A lysine on one helix of 6-carboxyhexanoate–CoA ligase from Aquificota lay at the centre of this study's attention, flanked by a polar loop and nonpolar helical residues. The binder, a 117-residue nanobody, approached it with CDR3 while resting CDR2 and part of its framework on the target's strands.

Target sequence: MLLDRQIKELKKINQEIKKAGYNITPIIVGKFALTIYTQGMYPSNMISLLFPDIPLLEKVLKNLGFEKMGDFFVKEDIVVEVSKNFELITEGVFNQIEADGEIINVISLEDLLIDMMKQCVEGDETVCDLIKMLIKSYYSALDFHSIFRKAKDKRAVKKFREFQKSLYN

Starting nanobody: QVQLQESGGGLVQAGGSLRLSCKASGITFSLYMMTWYRQAPGKERELVALIVDKDKASTVDSVKGRFTISRDNVQNTVYLEMNNLKPEDTAVYYCNAEGYFSGDGYWGQGTQVTVSS

This is the structural model for those sequences.
């Protein structure tokens, strides 16, 4: 299974980052974070990673047999994006999730929803429906105060209020 | 319903050329990353080339200089131009489309490329 192989590569990446003396490991963002939160219901071919020491992450990927292709690193059918979008992680907050017996770092659900909302407000109704499903599934665990404080776009705030209100009616 | 249809495969002598096409329907094509994969019998599927837009196209080292990926967003088609083909290029070639958050990754049914020595 591709997801199982993706998780095994993440374990190797995290191990090499720790060997280099870092207490933190790369944070999963983007669609692969959605894959993790949905336990594979919405798969992705691409693992998007944020890490402050980009040269080290790139060195680790090369040592693990990945070939650089522009902003991507490829090994067989596994693709890793070295993301530079550090604004996705706010206030130093991220989650730890167990996947296949390993603890991995992933963008908070609140920050993921804010990222997804960028496409929803631009008219992608499929993404809007995914946001609604996640809000319904996790509503008791979501910090909506945090979402409203962090979401800068007035269209996004309006959509989040609409989706939150629909839970009670 | 999303459909990806590959075409242009076939039997060719070593040193020859083929042009693969993959026509997409049911997606907003310009928003999708398009990728060509190949799989030889008994081997793992491997990425060959990817394209995000005309300025972000890349191939793996083993086909660099021989294969070129391109896309036509008006015709909703991605191409793989294959030159100087070698027996080692023999495989089923698959196109794949992946959006950032929208839609699952989508796969074509594949097209066979066979390179005789």
């Amino acid at each position: 299974m591709l997801l199982d192989r993706q998780i095994k590569e993440l374990k190797k990446i995290n191990q090499e980052i720790k060997k280099a003396g870092y207490n933190i490991t790369p944070i999963i963002v983007g669609k692969f974070a959605l894959t993790i939160y949905t336990q594979g219901m919405y798969p992705s071919n691409m693992i998007s990673l944020l890490f402050p020491d980009i040269p080290l992450l790139e060195k680790v990927l090369k040592n693990l047999g990945f070939e650089k292709m522009g902003d991507f690193f490829v090994k067989e059918d596994i693709v890793v994006e070295v993301s530079k979008n550090f604004e996705l992680i706010t206030e130093g907050v991220f989650n730890q999730i167990e996947a296949d017996g390993e603890i991995i770092n992933v963008i908070s659900l609140e920050d993921l929803l804010i990222d997804m909302m960028k496409q929803c407000v631009e008219g992608d109704e499929t993404v809007c429906d995914l946001i609604k499903m996640l809000i319904k599934s996790y509503y008791s665990a979501l910090d909506f105060h945090s979402i409203f404080r962090k979401a800068k776009d007035k269209r996004a705030v309006k959509k989040f209020r609409e989706f939150q209100k629909s839970l009670y009616n | 319903q999303v459909q990806l249809q590959e075409s242009g495969g076939g039997l060719v002598q070593a040193g020859g050329s083929l042009r693969l096409s993959c026509k997409a329907s049911g997606i907003t094509f310009s928003l999708y990353m398009m990728t060509w994969y190949r799989q030889a019998p008994g081997k793992e599927r491997e990425l060959v080339a990817l394209i995000v837009d005309k300025d972000k196209a890349s191939t793996v080292d083993s086909v660099k200089g021989r294969f070129t990926i391109s896309r036509d967003n008006v015709q909703n088609t991605v191409y793989l131009e294959m030159n100087n083909l070698k027996p080692e290029d023999t495989a089923v070639y698959y196109c794949n489309a992946e959006g950032y958050f929208s839609g699952d990754g989508y796969w074509g049914q594949g097209t066979q490329v066979t390179v005789s020595s």

Every structure and outcome here reflects a prediction model's view of the interface, and none came from the laboratory. Each candidate was made from, and compared with, the best design so far, called the parent. Swaps always refer to the binder, and numbering runs sequentially along each chain rather than following an antibody scheme.

## Alanine at position 99

When p.Gly99Ala was assessed, the variant was predicted to bind about as strongly as the parent. Gly99 in CDR3 had grazed the target's Lys31, and alanine also brushed Gln119. The binder's Glu98 gained a salt bridge with Lys31, and its Phe101 a backbone hydrogen bond to Gln119. These brought no clear advantage, and the starting design remained the parent.

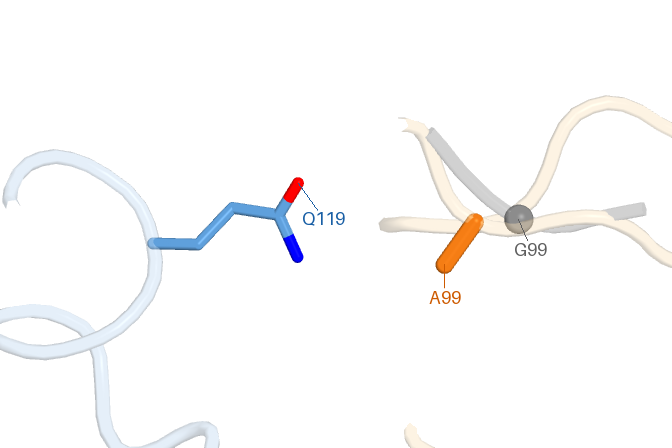
The p.Gly99Ala swap beside target Gln119, with the old side chain gray, the new one orange and target residues blue. The close-ups each come from a single predicted structure, whose polar contacts are dashed; the text follows the consensus of the predictions, so the two can differ.

## Arginine at position 103

Once p.Gly103Arg was introduced, the predicted interaction persisted essentially unaltered. Arginine packed against the target's Tyr42, while the glycine's backbone hydrogen bond to Lys31 passed to the neighbouring CDR3 residue, Ser102. That serine lost its hydrogen bond to the target's Asp124. Gains and losses may have cancelled, and the swap was not kept.

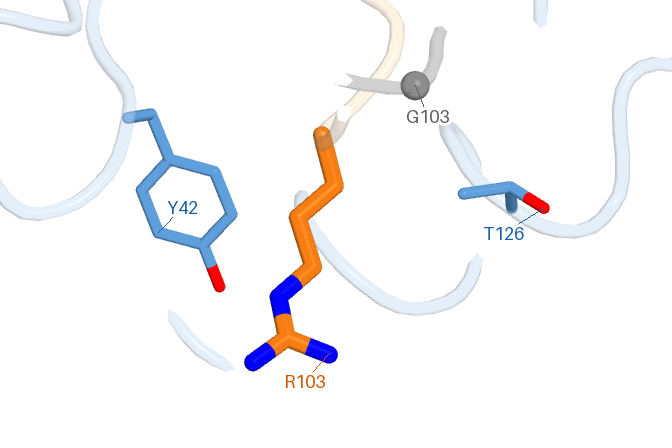
The p.Gly103Arg swap with target Tyr42 and Thr126.

## Leucine at positions 58 and 99

Were the binder to take on p.Ser58Leu/p.Gly99Leu, the expected result would be a loss of binding strength. Ser58 in CDR2 had rested on the target's Met69, and Gly99 had lain near Lys31. The candidate could not be placed with confidence and was set aside. Either leucine might have crowded its surroundings, but their effects could not be separated.

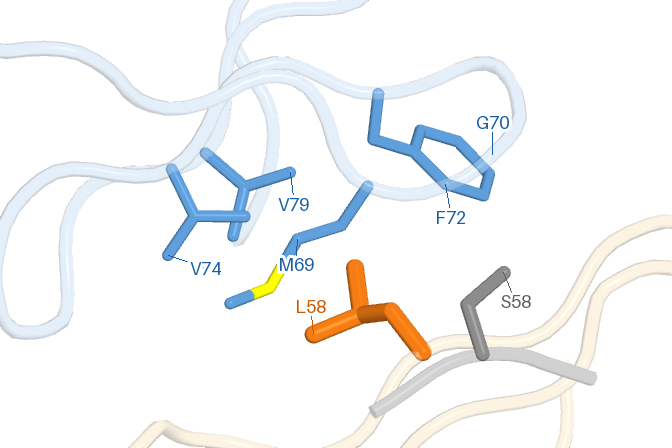
The p.Ser58Leu swap with target Met69, Gly70, Phe72, Val74 and Val79.

## Glutamine at position 105

The p.Gly105Gln variant was predicted to bind less strongly than the parent. Gly105 in CDR3 had made only glancing contact with the target's Lys31. With glutamine there, no reliable binding geometry emerged, so contacts could not explain the decline. The parent was retained.

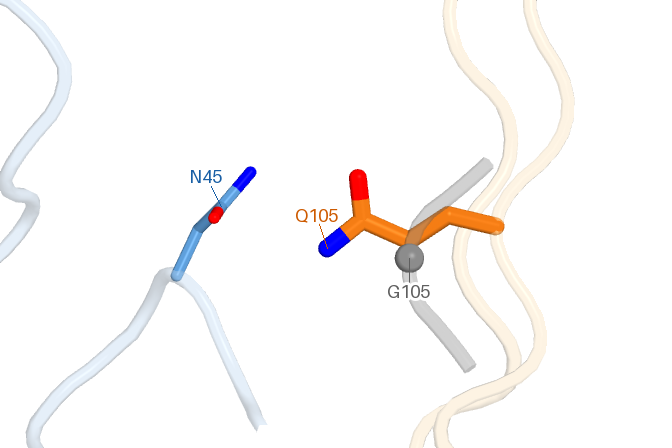
The p.Gly105Gln swap beside target Asn45.

## Proline at position 98

Once p.Glu98Pro was introduced, the modelled interaction weakened. Glu98 in CDR3 had packed against the target's Ser44 and Asn45 and hydrogen-bonded to both, including the Asn45 backbone. Proline cannot supply those side-chain bonds and also restricts the chain, either of which might explain the uncertain placement of this candidate. It was dropped.

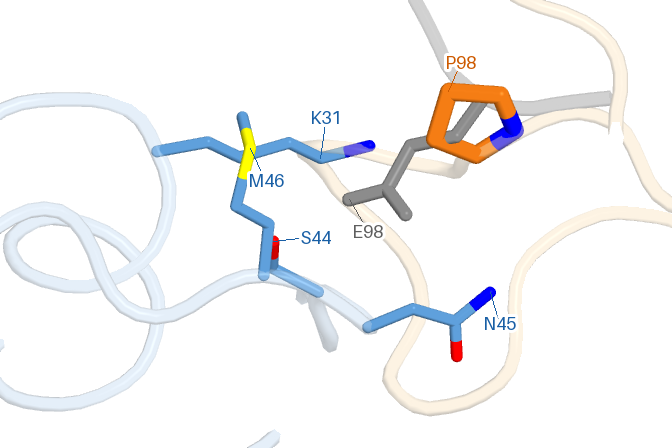
The p.Glu98Pro variant laid onto the parent's pose, with target Lys31, Ser44, Asn45 and Met46.

## Leucine at position 103

Adopting p.Gly103Leu would, by the prediction, leave binding much as it was. Leucine packed against the target's Tyr42, Thr126 and Leu130. As with arginine, the binder's Ser102 took over the backbone bond to Lys31 and let go of Asp124. The position evidently had room for large side chains, but filling it was not enough to displace the parent.

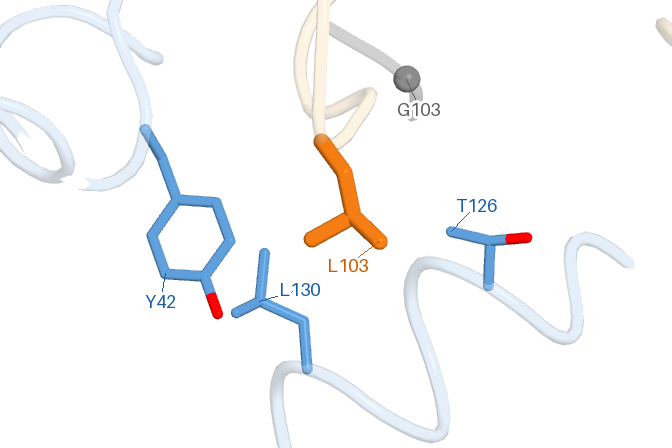
The p.Gly103Leu swap with target Tyr42, Thr126 and Leu130.

## Asparagine at position 59

For p.Thr59Asn, predicted binding was weaker than the parent's. Thr59 in CDR2 had scarcely reached the target's Met69, and the variant had no dependable pose. So slight a contact did not account for the result, although the branched threonine may have supported the binder's local shape. Threonine stayed.

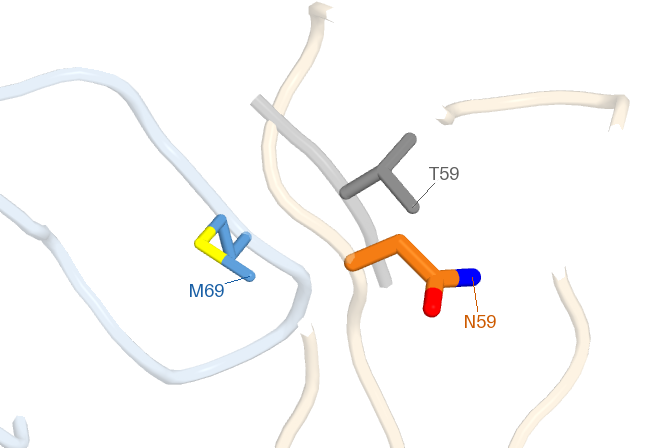
The p.Thr59Asn swap beside target Met69.

## Phenylalanine at position 50

With p.Leu50Phe in place, the computed interaction weakened. Leu50 in CDR2 had packed against Met69 and Phe72 on the target's strands. Phenylalanine preserved the nonpolar character, yet left the binder's position uncertain, perhaps because a larger, rigid ring did not fit where leucine had. The swap was discarded.

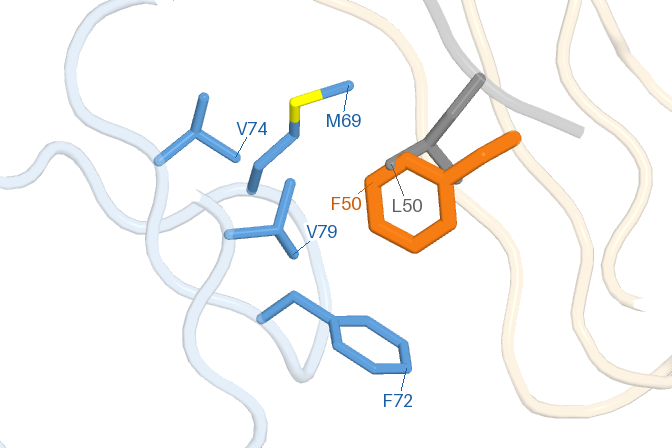
The p.Leu50Phe swap with target Met69, Phe72, Val74 and Val79.

## Phenylalanine at position 58

Were the binder to acquire p.Ser58Phe, the predicted result would be poorer binding. The serine's contact with the target's Met69 gave way to a complex that could not be modelled confidently. Because this swap stood alone, it implicated position 58 directly and suggested little room for a ring there. The parent was unchanged.

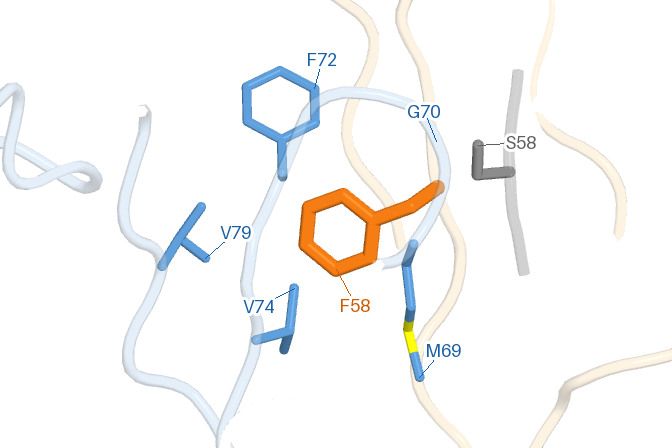
The p.Ser58Phe swap with target Met69, Gly70, Phe72, Val74 and Val79.

## Acids at positions 58 and 105

On assessment, p.Ser58Asp/p.Gly105Glu was expected to bind less strongly than the parent. The original residues had lain against the target's Met69 and near its Lys31, respectively, and no trustworthy pose survived their replacement. Burying a carboxylate without a partner is costly and could have mattered at either site. Neither swap could be singled out, and both were dropped.

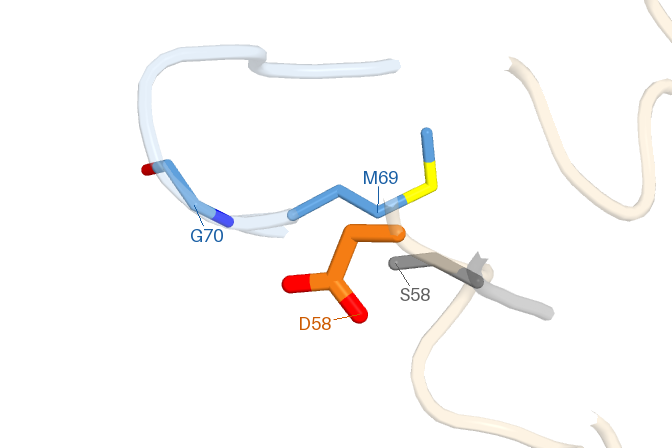
The p.Ser58Asp swap with target Met69 and Gly70.

## Branched residues at positions 58 and 99

Once p.Ser58Ile/p.Gly99Thr was introduced, the predicted interaction weakened. Both new residues branch close to the backbone, which might have crowded the target's Met69 and Lys31, though the placement was too doubtful to show it. The pair was not kept. Every candidate lacking the binder's Ser58 had fared worse, but only the phenylalanine swap had isolated that position.

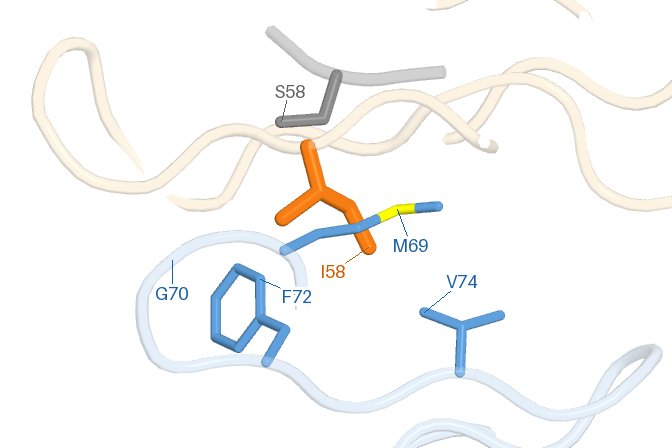
The p.Ser58Ile swap with target Met69, Gly70, Phe72 and Val74.

## Isoleucine at position 105

Were the binder to take on p.Gly105Ile, the predicted result would be an improvement in binding. Where glycine had merely skimmed the target's Lys31, isoleucine packed against Pro43 and Ser44, and the binder's Glu98 gained a salt bridge with Lys31. That bridge had also appeared with p.Gly99Ala to no clear benefit, so the packing seemed the likelier cause. A nonpolar side chain may have suited the proline ring better than glutamine had. This candidate became the parent.

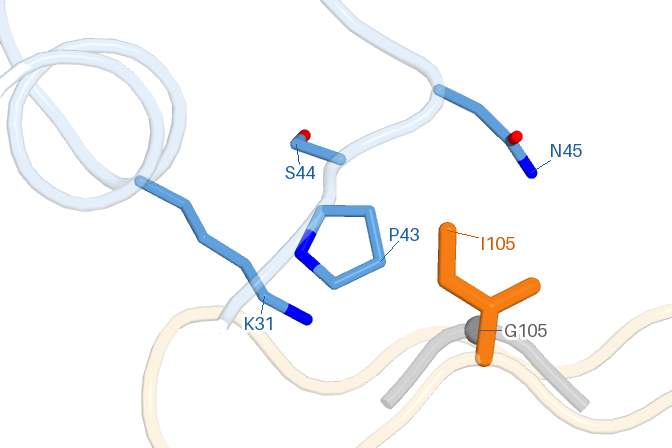
The p.Gly105Ile swap with target Lys31, Pro43, Ser44 and Asn45.

## Arginine at position 100

The p.Tyr100Arg variant was predicted to bind more strongly than the new parent. Tyr100 in CDR3 had packed against the target's Gly30 and Gln119, whereas arginine formed a salt bridge with Asp115. Pairing a long, positively charged side chain with this helical carboxylate apparently outweighed the lost packing. The swap was carried forward alongside Ile105.

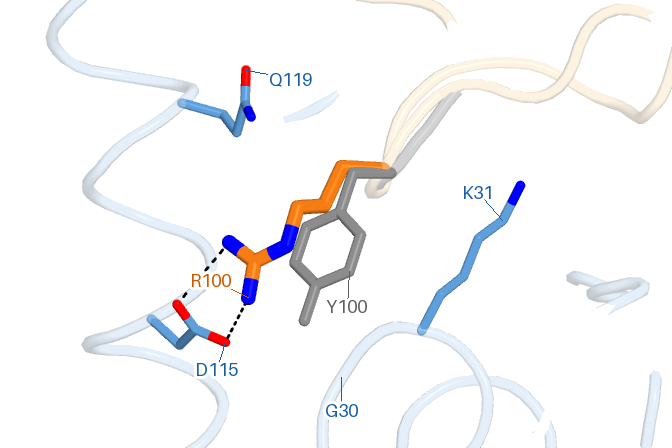
The p.Tyr100Arg swap with target Gly30, Lys31, Asp115 and Gln119.

## Tyrosine at position 101

After p.Phe101Tyr was introduced, the modelled interaction held about steady. Both rings packed against the target's Gly30, Lys31, Leu112, Asp115, Met116 and Val127, and the tyrosine hydroxyl added a hydrogen bond to Asp115. Elsewhere, the binder's Lys56 lost a salt bridge with the target's Glu81. The shared ring probably did most of the work, and the parent kept phenylalanine.

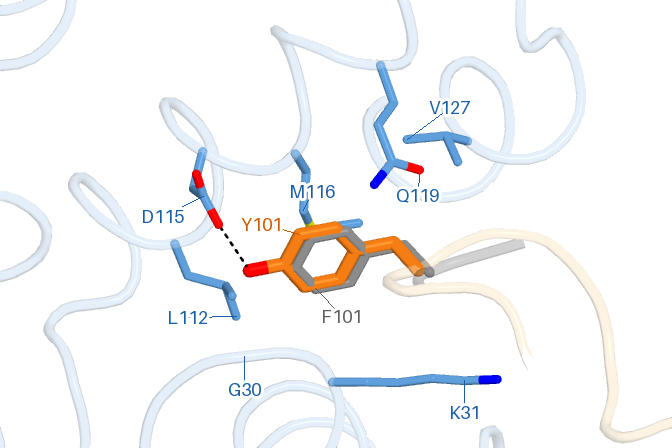
The p.Phe101Tyr swap with target Gly30, Lys31, Leu112, Asp115, Met116, Gln119 and Val127.

## Tyrosine at position 98

If the binder took on p.Glu98Tyr, the expected result would be a large loss of binding strength. In this parent, Glu98 paired with the target's Lys31 and hydrogen-bonded to Ser44 and the Asn45 backbone. The tyrosine variant had no convincing pose and was rejected. Together with the proline result, this suggested that the site depended on the glutamate's charge and hydrogen bonding.

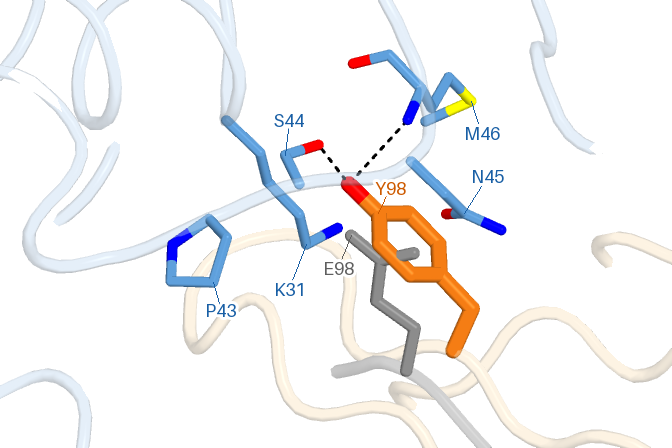
The p.Glu98Tyr swap with target Lys31, Pro43, Ser44, Asn45 and Met46.

## Proline at positions 52 and 103

When p.Val52Pro/p.Gly103Pro was assessed, the variant was predicted to bind far more strongly than the parent. Pro52 in CDR2 kept the valine's packing on the target's Phe72. Pro103 packed against Tyr42 and Thr126, where glycine had only grazed Lys31 and Thr126.

Elsewhere, the binder's Met33 came to rest on Phe72, its Tyr37 hydrogen-bonded to Asn45, and its Ser102 to Lys31. Its Lys56 lost contact with Phe72 and the salt bridge with Glu81, and its Gly99 lost a backbone bond to Lys31. Since arginine and leucine at 103 had reached Tyr42 without benefit, loop stiffening was a plausible explanation, though neither proline could be credited alone. Both were kept.

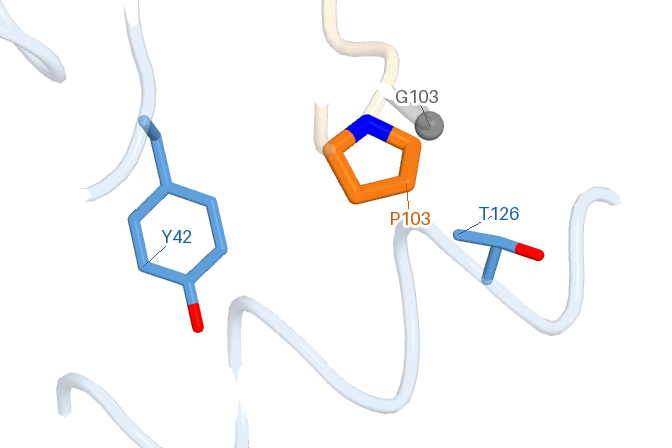
The p.Gly103Pro swap with target Tyr42 and Thr126.

## The resulting design

The best design overall carried p.Val52Pro/p.Tyr100Arg/p.Gly103Pro/p.Gly105Ile. It was predicted to bind far better than the starting nanobody, with a confidently modelled interface.

Final sequence: QVQLQESGGGLVQAGGSLRLSCKASGITFSLYMMTWYRQAPGKERELVALIPDKDKASTVDSVKGRFTISRDNVQNTVYLEMNNLKPEDTAVYYCNAEGRFSPDIYWGQGTQVTVSS

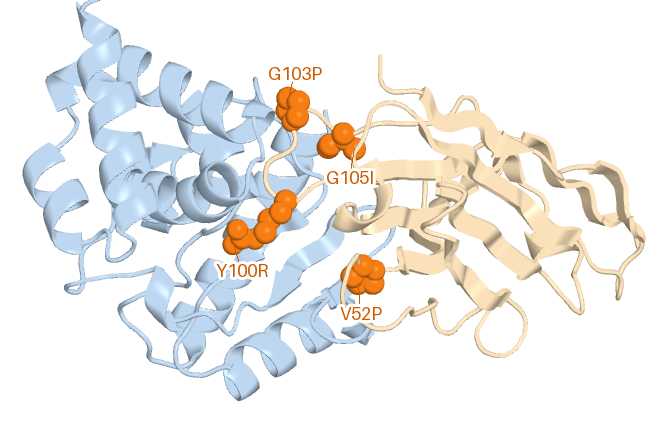
The whole final complex, with the target pale blue, the binder pale orange and side chains that differ from the start as orange spheres.

## What the target asked of a binder

In CDR3, the predictions favored glutamate at 98 for the target's Lys31, Ser44 and Asn45, and arginine at 100 for its Asp115. They favored isoleucine at 105 against the target's Pro43 and Ser44. At 101, phenylalanine and tyrosine served about equally in the pocket lined by the target's Leu112 and Met116.

Against the target's Met69, Phe72 and Val74, the favored design presented the nonpolar Met33, Leu47 and Leu50 with the small Ser58, and its Leu47 also made a backbone bond to the target's Glu76. Prolines at binder positions 52 and 103 were favored as a pair.

The predictions argued against proline or tyrosine at 98, phenylalanine at 50 or 58, asparagine at 59 and glutamine at 105. Paired swaps that replaced Ser58 while enlarging 99 or placing an acid at 105 were also disfavored, and bulk alone at 103 offered no clear gain.